A nanobody against UPF0102 protein GCM10007876_37230 from Litoribrevibacter

Target sequence: MKQHPRTLKSTKAIGDQFEAYAKNFLIKQGIKLLSSNFYAKSGEIDLIGKDGDILIFFEVRARSNIKHGRPEETVTPKKQMRIRRTASKFLQTNSKYQNTLCRFDVISIIYTDKDQTINWIKNAF

Starting nanobody, numbered sequentially along the chain: EVQLVESGGGLVQAGGSLRLSCVASGITVSTSQLAWYRQPPGNERDWVATINRSRTLYADSVKGRFTVSRDNAKNTLYLQMNSLEPEDTATYYCWDFFRIIWGQGTLVTVSS

Folding the sequences together gives this model.
Amino acid sequence: MKQHPRTLKSTKAIGDQFEAYAKNFLIKQGIKLLSSNFYAKSGEIDLIGKDGDILIFFEVRARSNIKHGRPEETVTPKKQMRIRRTASKFLQTNSKYQNTLCRFDVISIIYTDKDQTINWIKNAF
Amino acid sequence: EVQLVESGGGLVQAGGSLRLSCVASGITVSTSQLAWYRQPPGNERDWVATINRSRTLYADSVKGRFTVSRDNAKNTLYLQMNSLEPEDTATYYCWDFFRIIWGQGTLVTVSS
Repeated sequence: MKQHPRTLKSTKAIGDQFEAYAKNFLIKQGIKLLSSNFYAKSGEIDLIGKDGDILIFFEVRARSNIKHGRPEETVTPKKQMRIRRTASKFLQTNSKYQNTLCRFDVISIIYTDKDQTINWIKNAF
Repeated sequence: EVQLVESGGGLVQAGGSLRLSCVASGITVSTSQLAWYRQPPGNERDWVATINRSRTLYADSVKGRFTVSRDNAKNTLYLQMNSLEPEDTATYYCWDFFRIIWGQGTLVTVSS
């Protein structure tokens, strides 16, 4: 079967779909979204929002539920460093947040053909 | 040149206390956003607490037991750890958000 039927499209479409899902979830949780897909030379941040006076940088991860004991809501050290550097750049270009407490969260989405489970991991790294 | 140097780690029995220090150079502790993280043996680095000029936030696992403070004259960040538990065993790191720099870490071992 191994048609790669639009592997490029399907990967991108899945990513965009789950970013939109994460965004809607966070809005329902009371997060004020400030930016989506913030890019800098150092990397990208999927979502940026505020919970009261706390500025949150979100990494959205989605994967199919294929395995038991599935871990990895864990962002690799290399990716963490890119996110941290990009967050610092965001603050340099948005000076009004320079005294705002910051944190890094992960939105982990595990999906099947029928179901999606979202897990909000606060202070993930 | 920016440096963060942690110290004060050691072996302590459960229920005990330790105070960790993070001496900074090249940055000003009073105006920085600084954090304590810890890395338990064989595990990922976990967030412990963050402080900026107006607020401090703590991980749920350490609230009420750990306190972050600063000595601006010594340009030093502290982590006072009370009621230590074996689960607090880790290498503790100081982190500067804006300069993207870690210290070398200081090991805390809590025996039961």

All structures and outcomes here were predicted by computer, and none was measured.

Mutant 1. R53E and R55G changed the binder's CDR2, where Arg53 grazed target Asn99 and Arg55 lay against target Ile54. The mutant was predicted to perform on par with the incumbent, the starting design, which stayed. Glu53 and the binder's Ser54 both formed hydrogen bonds to target Asn99, while Gly55 only brushed target Leu101. The binder's Gln33 lost its bond to the backbone of target Cys102, so gains and losses may have cancelled.

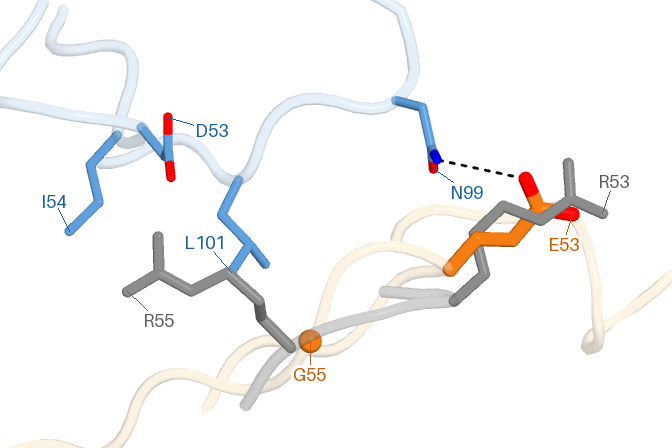
R55G and R53E near target Asp53, Ile54, Asn99 and Leu101, with old side chains in gray, new ones in orange and target residues in blue. The close-ups each come from a single predicted structure, whose polar contacts are dashed; the text goes by what most predictions agree on, which may be fewer bonds.

Mutant 2. R55E alone reversed the charge of the arginine resting on target Ile54. The predicted interface was worse than the incumbent's, and the change was dropped. No reliable bound arrangement emerged. Repulsion between the glutamate and nearby target Asp53 was a plausible cause.

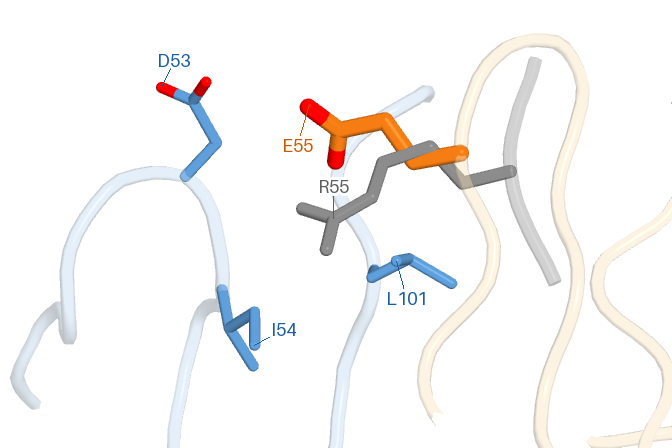
R55E near target Asp53, Ile54 and Leu101.

Mutant 3. S54D altered a CDR2 serine without a stable contact, and F97N replaced a CDR3 ring that sat against target Leu91, Cys102 and Phe104. One would have expected this mutant to bind about as tightly as the incumbent, and it was not kept. Asp54 found no lasting partner, and Asn97 made a backbone hydrogen bond to target Arg84. The binder's Phe98 gained packing on target Ser88 and Cys102, perhaps making up for the missing ring.

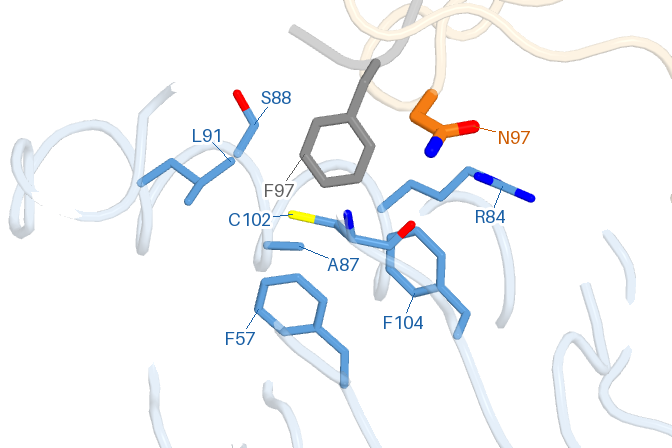
F97N near target Arg84, Leu91, Cys102 and Phe104.

Mutant 4. S54N changed the same serine, and L57I changed a CDR2 leucine touching target Ile54 and Leu101. In predicted binding, the pair was neither a gain nor a loss, so the incumbent remained. Asn54 skimmed target Asn99, and Ile57 retained only Leu101. The binder's framework Tyr37 lost its hydrogen bond to the backbone of target Phe125, apparently at little net cost.

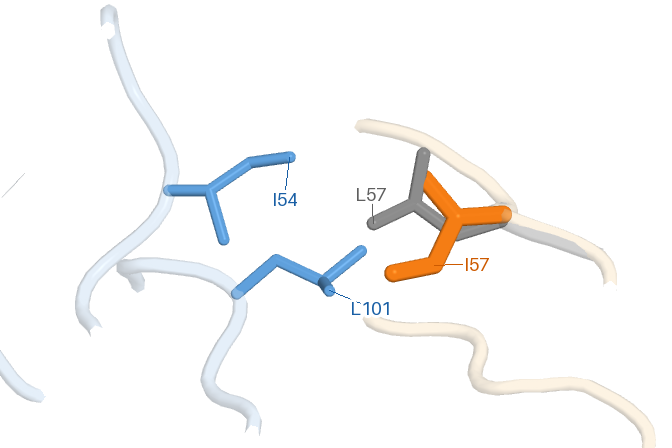
L57I near target Ile54 and Leu101.

Mutant 5. L57P put proline in place of that leucine, between target Ile54 and Leu101. The computed verdict was an equivalent binder, and it was not adopted. Pro57 also kept only Leu101, suggesting that a compact nonpolar side chain sufficed and that the reach to Ile54 mattered little.

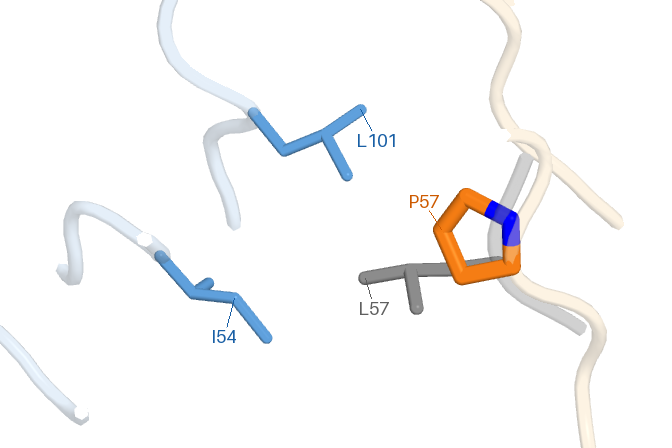
L57P near target Ile54 and Leu101.

Mutant 6. R53K and R55F replaced the arginines beside target Asn99 and Ile54, respectively. The result was modelled as a far looser binder than the incumbent and was discarded. The complex could not be placed with confidence. A rigid ring at binder position 55 may have fitted poorly where a flexible arginine had lain, but that change was not tested alone.

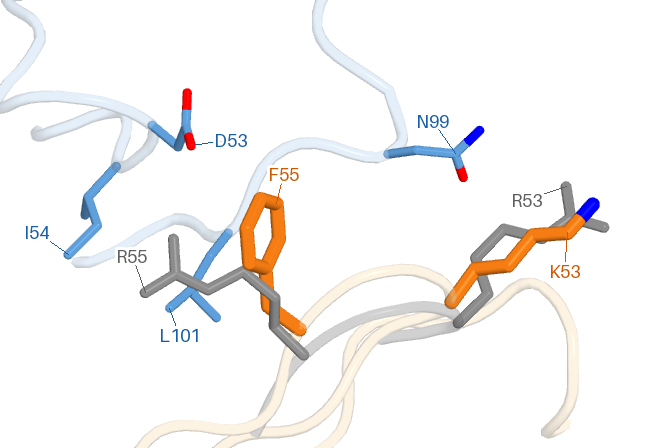
R55F and R53K near target Asp53, Ile54, Asn99 and Leu101.

Mutant 7. L57T and F97N made two hydrophobic binder residues polar, the leucine on target Ile54 and Leu101 and the phenylalanine on target Leu91, Cys102 and Phe104. The mutant was predicted to perform far worse than the incumbent and was set aside. Its binding geometry was uncertain. F97N had been tolerated in mutant 3, so either the threonine was unsuitable or weakening both nonpolar contacts together was too much.

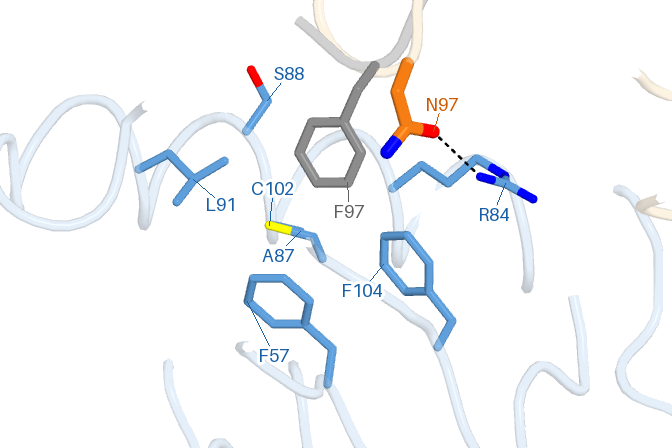
F97N near target Phe57, Leu91, Cys102 and Phe104.

Mutant 8. S54F put a large ring at the CDR2 serine that had no steady partner. Its computed interface was about equal to the incumbent's, and the serine stayed. Phe54 leaned on target Asn99, but a polar loop residue probably offered little reward for a hydrophobic ring.

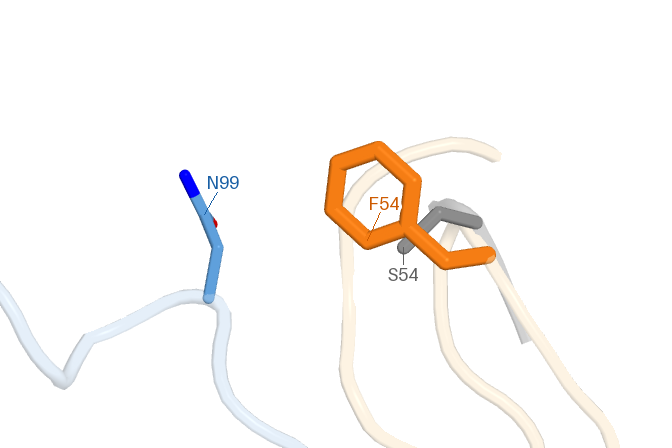
S54F near target Asn99.

Mutant 9. I100W enlarged the CDR3 isoleucine that nestled against target Met81, Arg84 and Arg85. One would have expected much weaker binding than with the incumbent, and the change was rejected. The prediction gave no trustworthy docking. Tryptophan may have been too bulky for this face of the target helix.

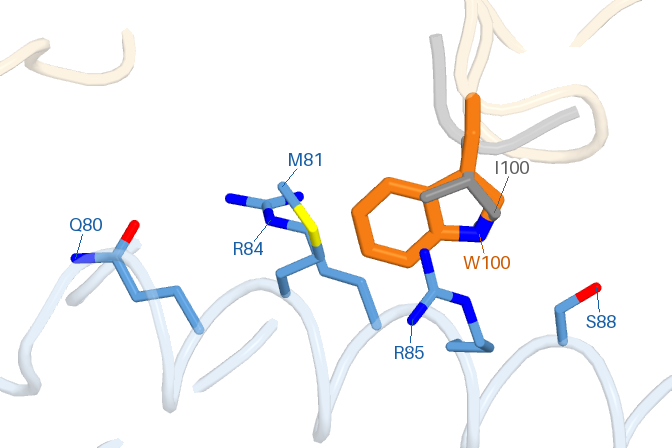
I100W near target Met81, Arg84 and Arg85.

Mutant 10. R53E alone reversed the charge of the arginine grazing target Asn99. For predicted binding it was neither a step forward nor a step back, and the starting design remained the incumbent. Glu53 touched Asn99 just as lightly, so charge seemed unimportant at this marginal contact.

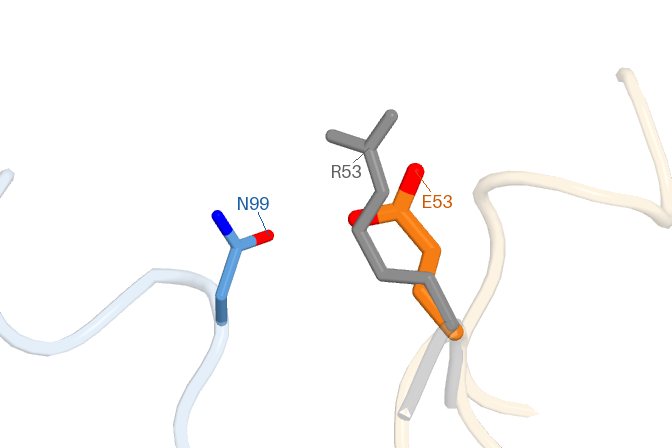
R53E near target Asn99.

Mutant 11. R53K shortened that same arginine, and F98R replaced a CDR3 phenylalanine lying on target Leu91. The predicted verdict was an improved binder, which became the incumbent. Lys53 settled against target Asn99. Arg98 kept the Leu91 packing and hydrogen-bonded to target Gln98 and, through its backbone, to target Ser88. Arginine's long stem and polar tip plausibly suited this mixed surface, although the gain belonged to the pair.

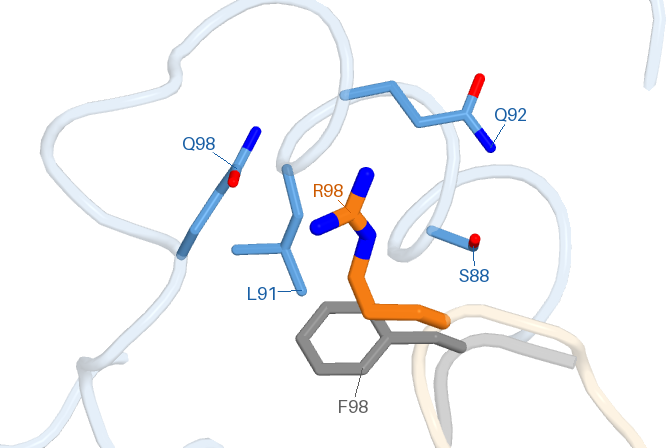
F98R near target Ser88, Leu91, Gln92 and Gln98.

Mutant 12. R55G removed an arginine that, in the new incumbent, packed on target Asp53 and Ile54 and formed a salt bridge with Asp53. R99N changed a CDR3 arginine with no persistent contact. The mutant was modelled as a far tighter binder, and both changes were carried forward. Gly55 merely brushed target Leu101, and the binder's Asn99 had no steady partner. The binder's Gln33 and Ser54 gained hydrogen bonds to the backbones of target Thr100 and Asn99, respectively, while its Ile100 left target Ser88. Glycine may have let CDR2 settle closer, but the Ser54 bond had also appeared with R55G in mutant 1 without a net gain, so neither change could take sole credit.

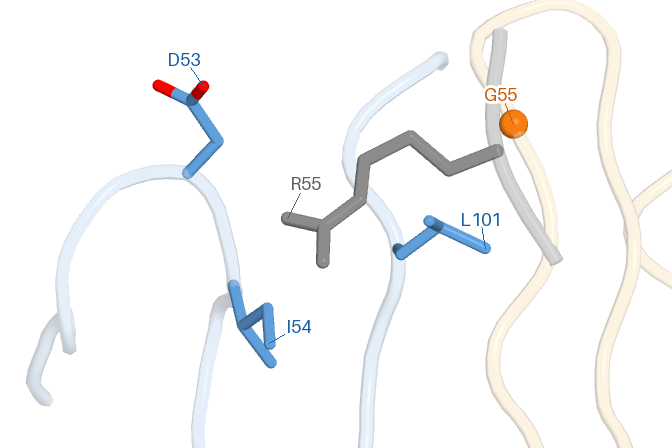
R55G near target Asp53, Ile54 and Leu101.

Mutant 13. F97M replaced the ring that now contacted target Phe57, Ala87, Leu91, Cys102 and Phe104. It was predicted to perform worse than the incumbent and was not retained. Met97 kept Ala87, Leu91 and Phe104 but lost the other two, and the binder's Gln33 lost its bond to target Thr100. Poorer filling of this pocket was a possible reason, though the tolerance of asparagine in mutant 3 suggested that context mattered too.

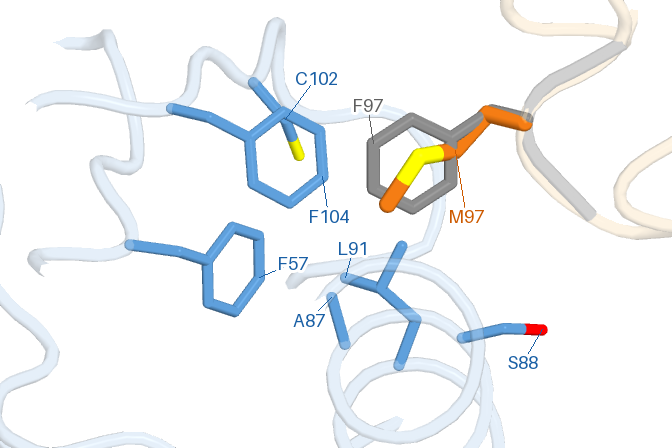
F97M near target Phe57, Ala87, Leu91, Cys102 and Phe104.

Mutant 14. I100D put an acid in place of the isoleucine on target Met81, Arg84 and Arg85. The predicted interface was better than the incumbent's, and this mutant took over. Asp100 packed against Arg85 and formed a salt bridge with it. Elsewhere, the binder's Glu44 reached target Pro77, Phe97 took over from Arg98 the backbone bond to target Ser88, and Arg98 bonded to the backbone of target Leu91. The binder's Tyr37 lost a bond to target Arg84, and Leu57 left target Ile54. A small acid probably suited this basic helix better than either isoleucine or tryptophan.

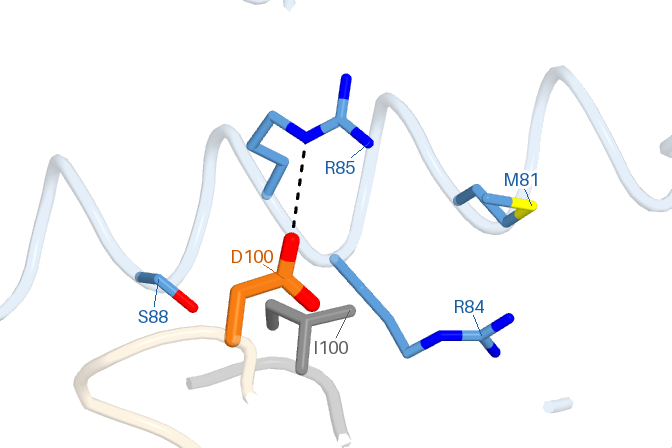
I100D near target Met81, Arg84, Arg85 and Ser88.

Mutant 15. T31E changed a CDR1 threonine that skimmed target Asn99, and F97I replaced the ring in the pocket around target Leu91 and Phe104. One would have expected binding about as tight as the incumbent's, and neither change was kept. Glu31 remained marginal, and Ile97 retained only target Cys102 and the backbone bond to Ser88. The binder's Thr50 gained packing on target Leu101, but Gln33 lost packing on Cys102, and Ser54 and Arg98 lost their bonds to the target backbone. The contacts did not explain why these losses cost so little.

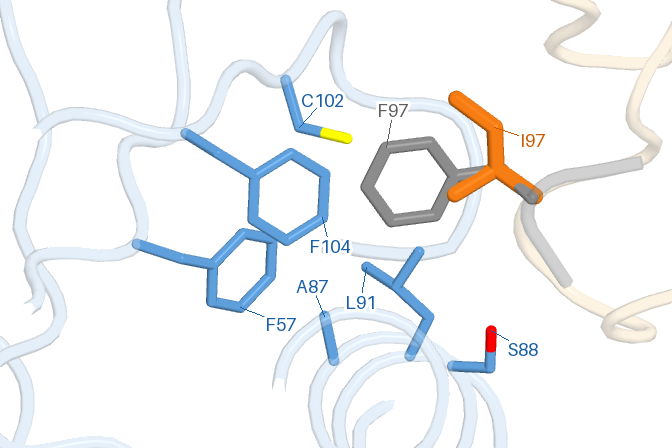
F97I near target Phe57, Ser88, Leu91, Cys102 and Phe104.

Mutant 16. K53F replaced the lysine on target Asn99, and R98I replaced the arginine that hydrogen-bonded to the backbone of target Leu91 and both packed on and bonded to target Gln92. In predicted binding, this was a large step backward, and the incumbent stood. Phe53 still lay on Asn99. Ile98 packed on target Leu91 and Gln98 and kept the backbone bond to Gln92, but lost the bond to Leu91. The binder's Ser54 also lost its bond to target Asn99. The missing hydrogen bonds may have contributed, though the two changes were not separated.

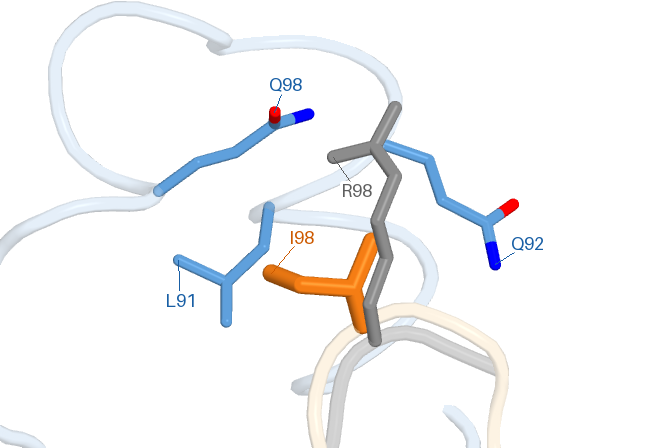
R98I near target Leu91, Gln92 and Gln98.

The best design was mutant 14, carrying R53K, R55G, F98R, R99N and I100D. Its complex was modelled with confidence, and it was predicted to bind far better than the starting design.

Final sequence: EVQLVESGGGLVQAGGSLRLSCVASGITVSTSQLAWYRQPPGNERDWVATINKSGTLYADSVKGRFTVSRDNAKNTLYLQMNSLEPEDTATYYCWDFRNDIWGQGTLVTVSS

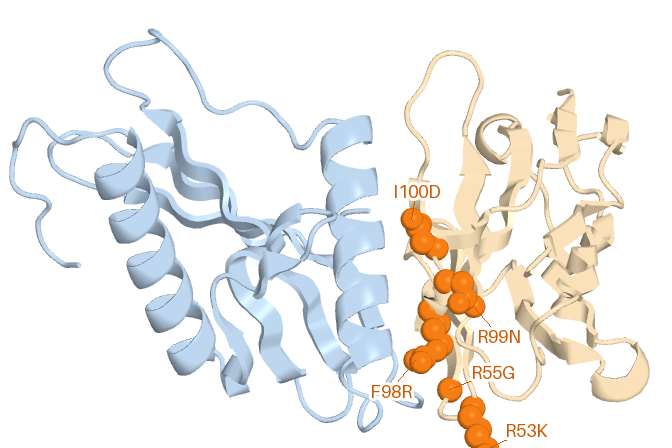
The whole final complex, with the target in pale blue, the binder in pale orange and side chains that differ from the start as orange spheres.

The predictions favored a CDR3 matched to the target's helix and neighboring strands. That meant a small acid at binder position 100 facing target Arg85, and phenylalanine at 97 among target Phe57, Ala87, Leu91, Cys102 and Phe104, although smaller residues were tolerated there in some pairs. Arginine at 98, able to both pack and hydrogen-bond, served target Leu91 and Gln92. The binder's Trp95 and Trp102 lay on target Arg84, and its framework Tyr37, Glu44 and Trp47 met target Phe125, Pro77 and Asn123, but none of these was varied.

Along the target's Asn99 to Cys102 stretch, the predictions favored hydrogen bonds to the backbone, supplied by the binder's Gln33, Asn52 and Ser54, and a nonpolar residue at 57 against target Leu101. Lys53 came in favorably together with Arg98, and Gly55 together with the binder's Asn99. The changes to avoid were tryptophan at 100, glutamate at 55 and methionine at 97, along with the pairs R53K with R55F, L57T with F97N, and K53F with R98I.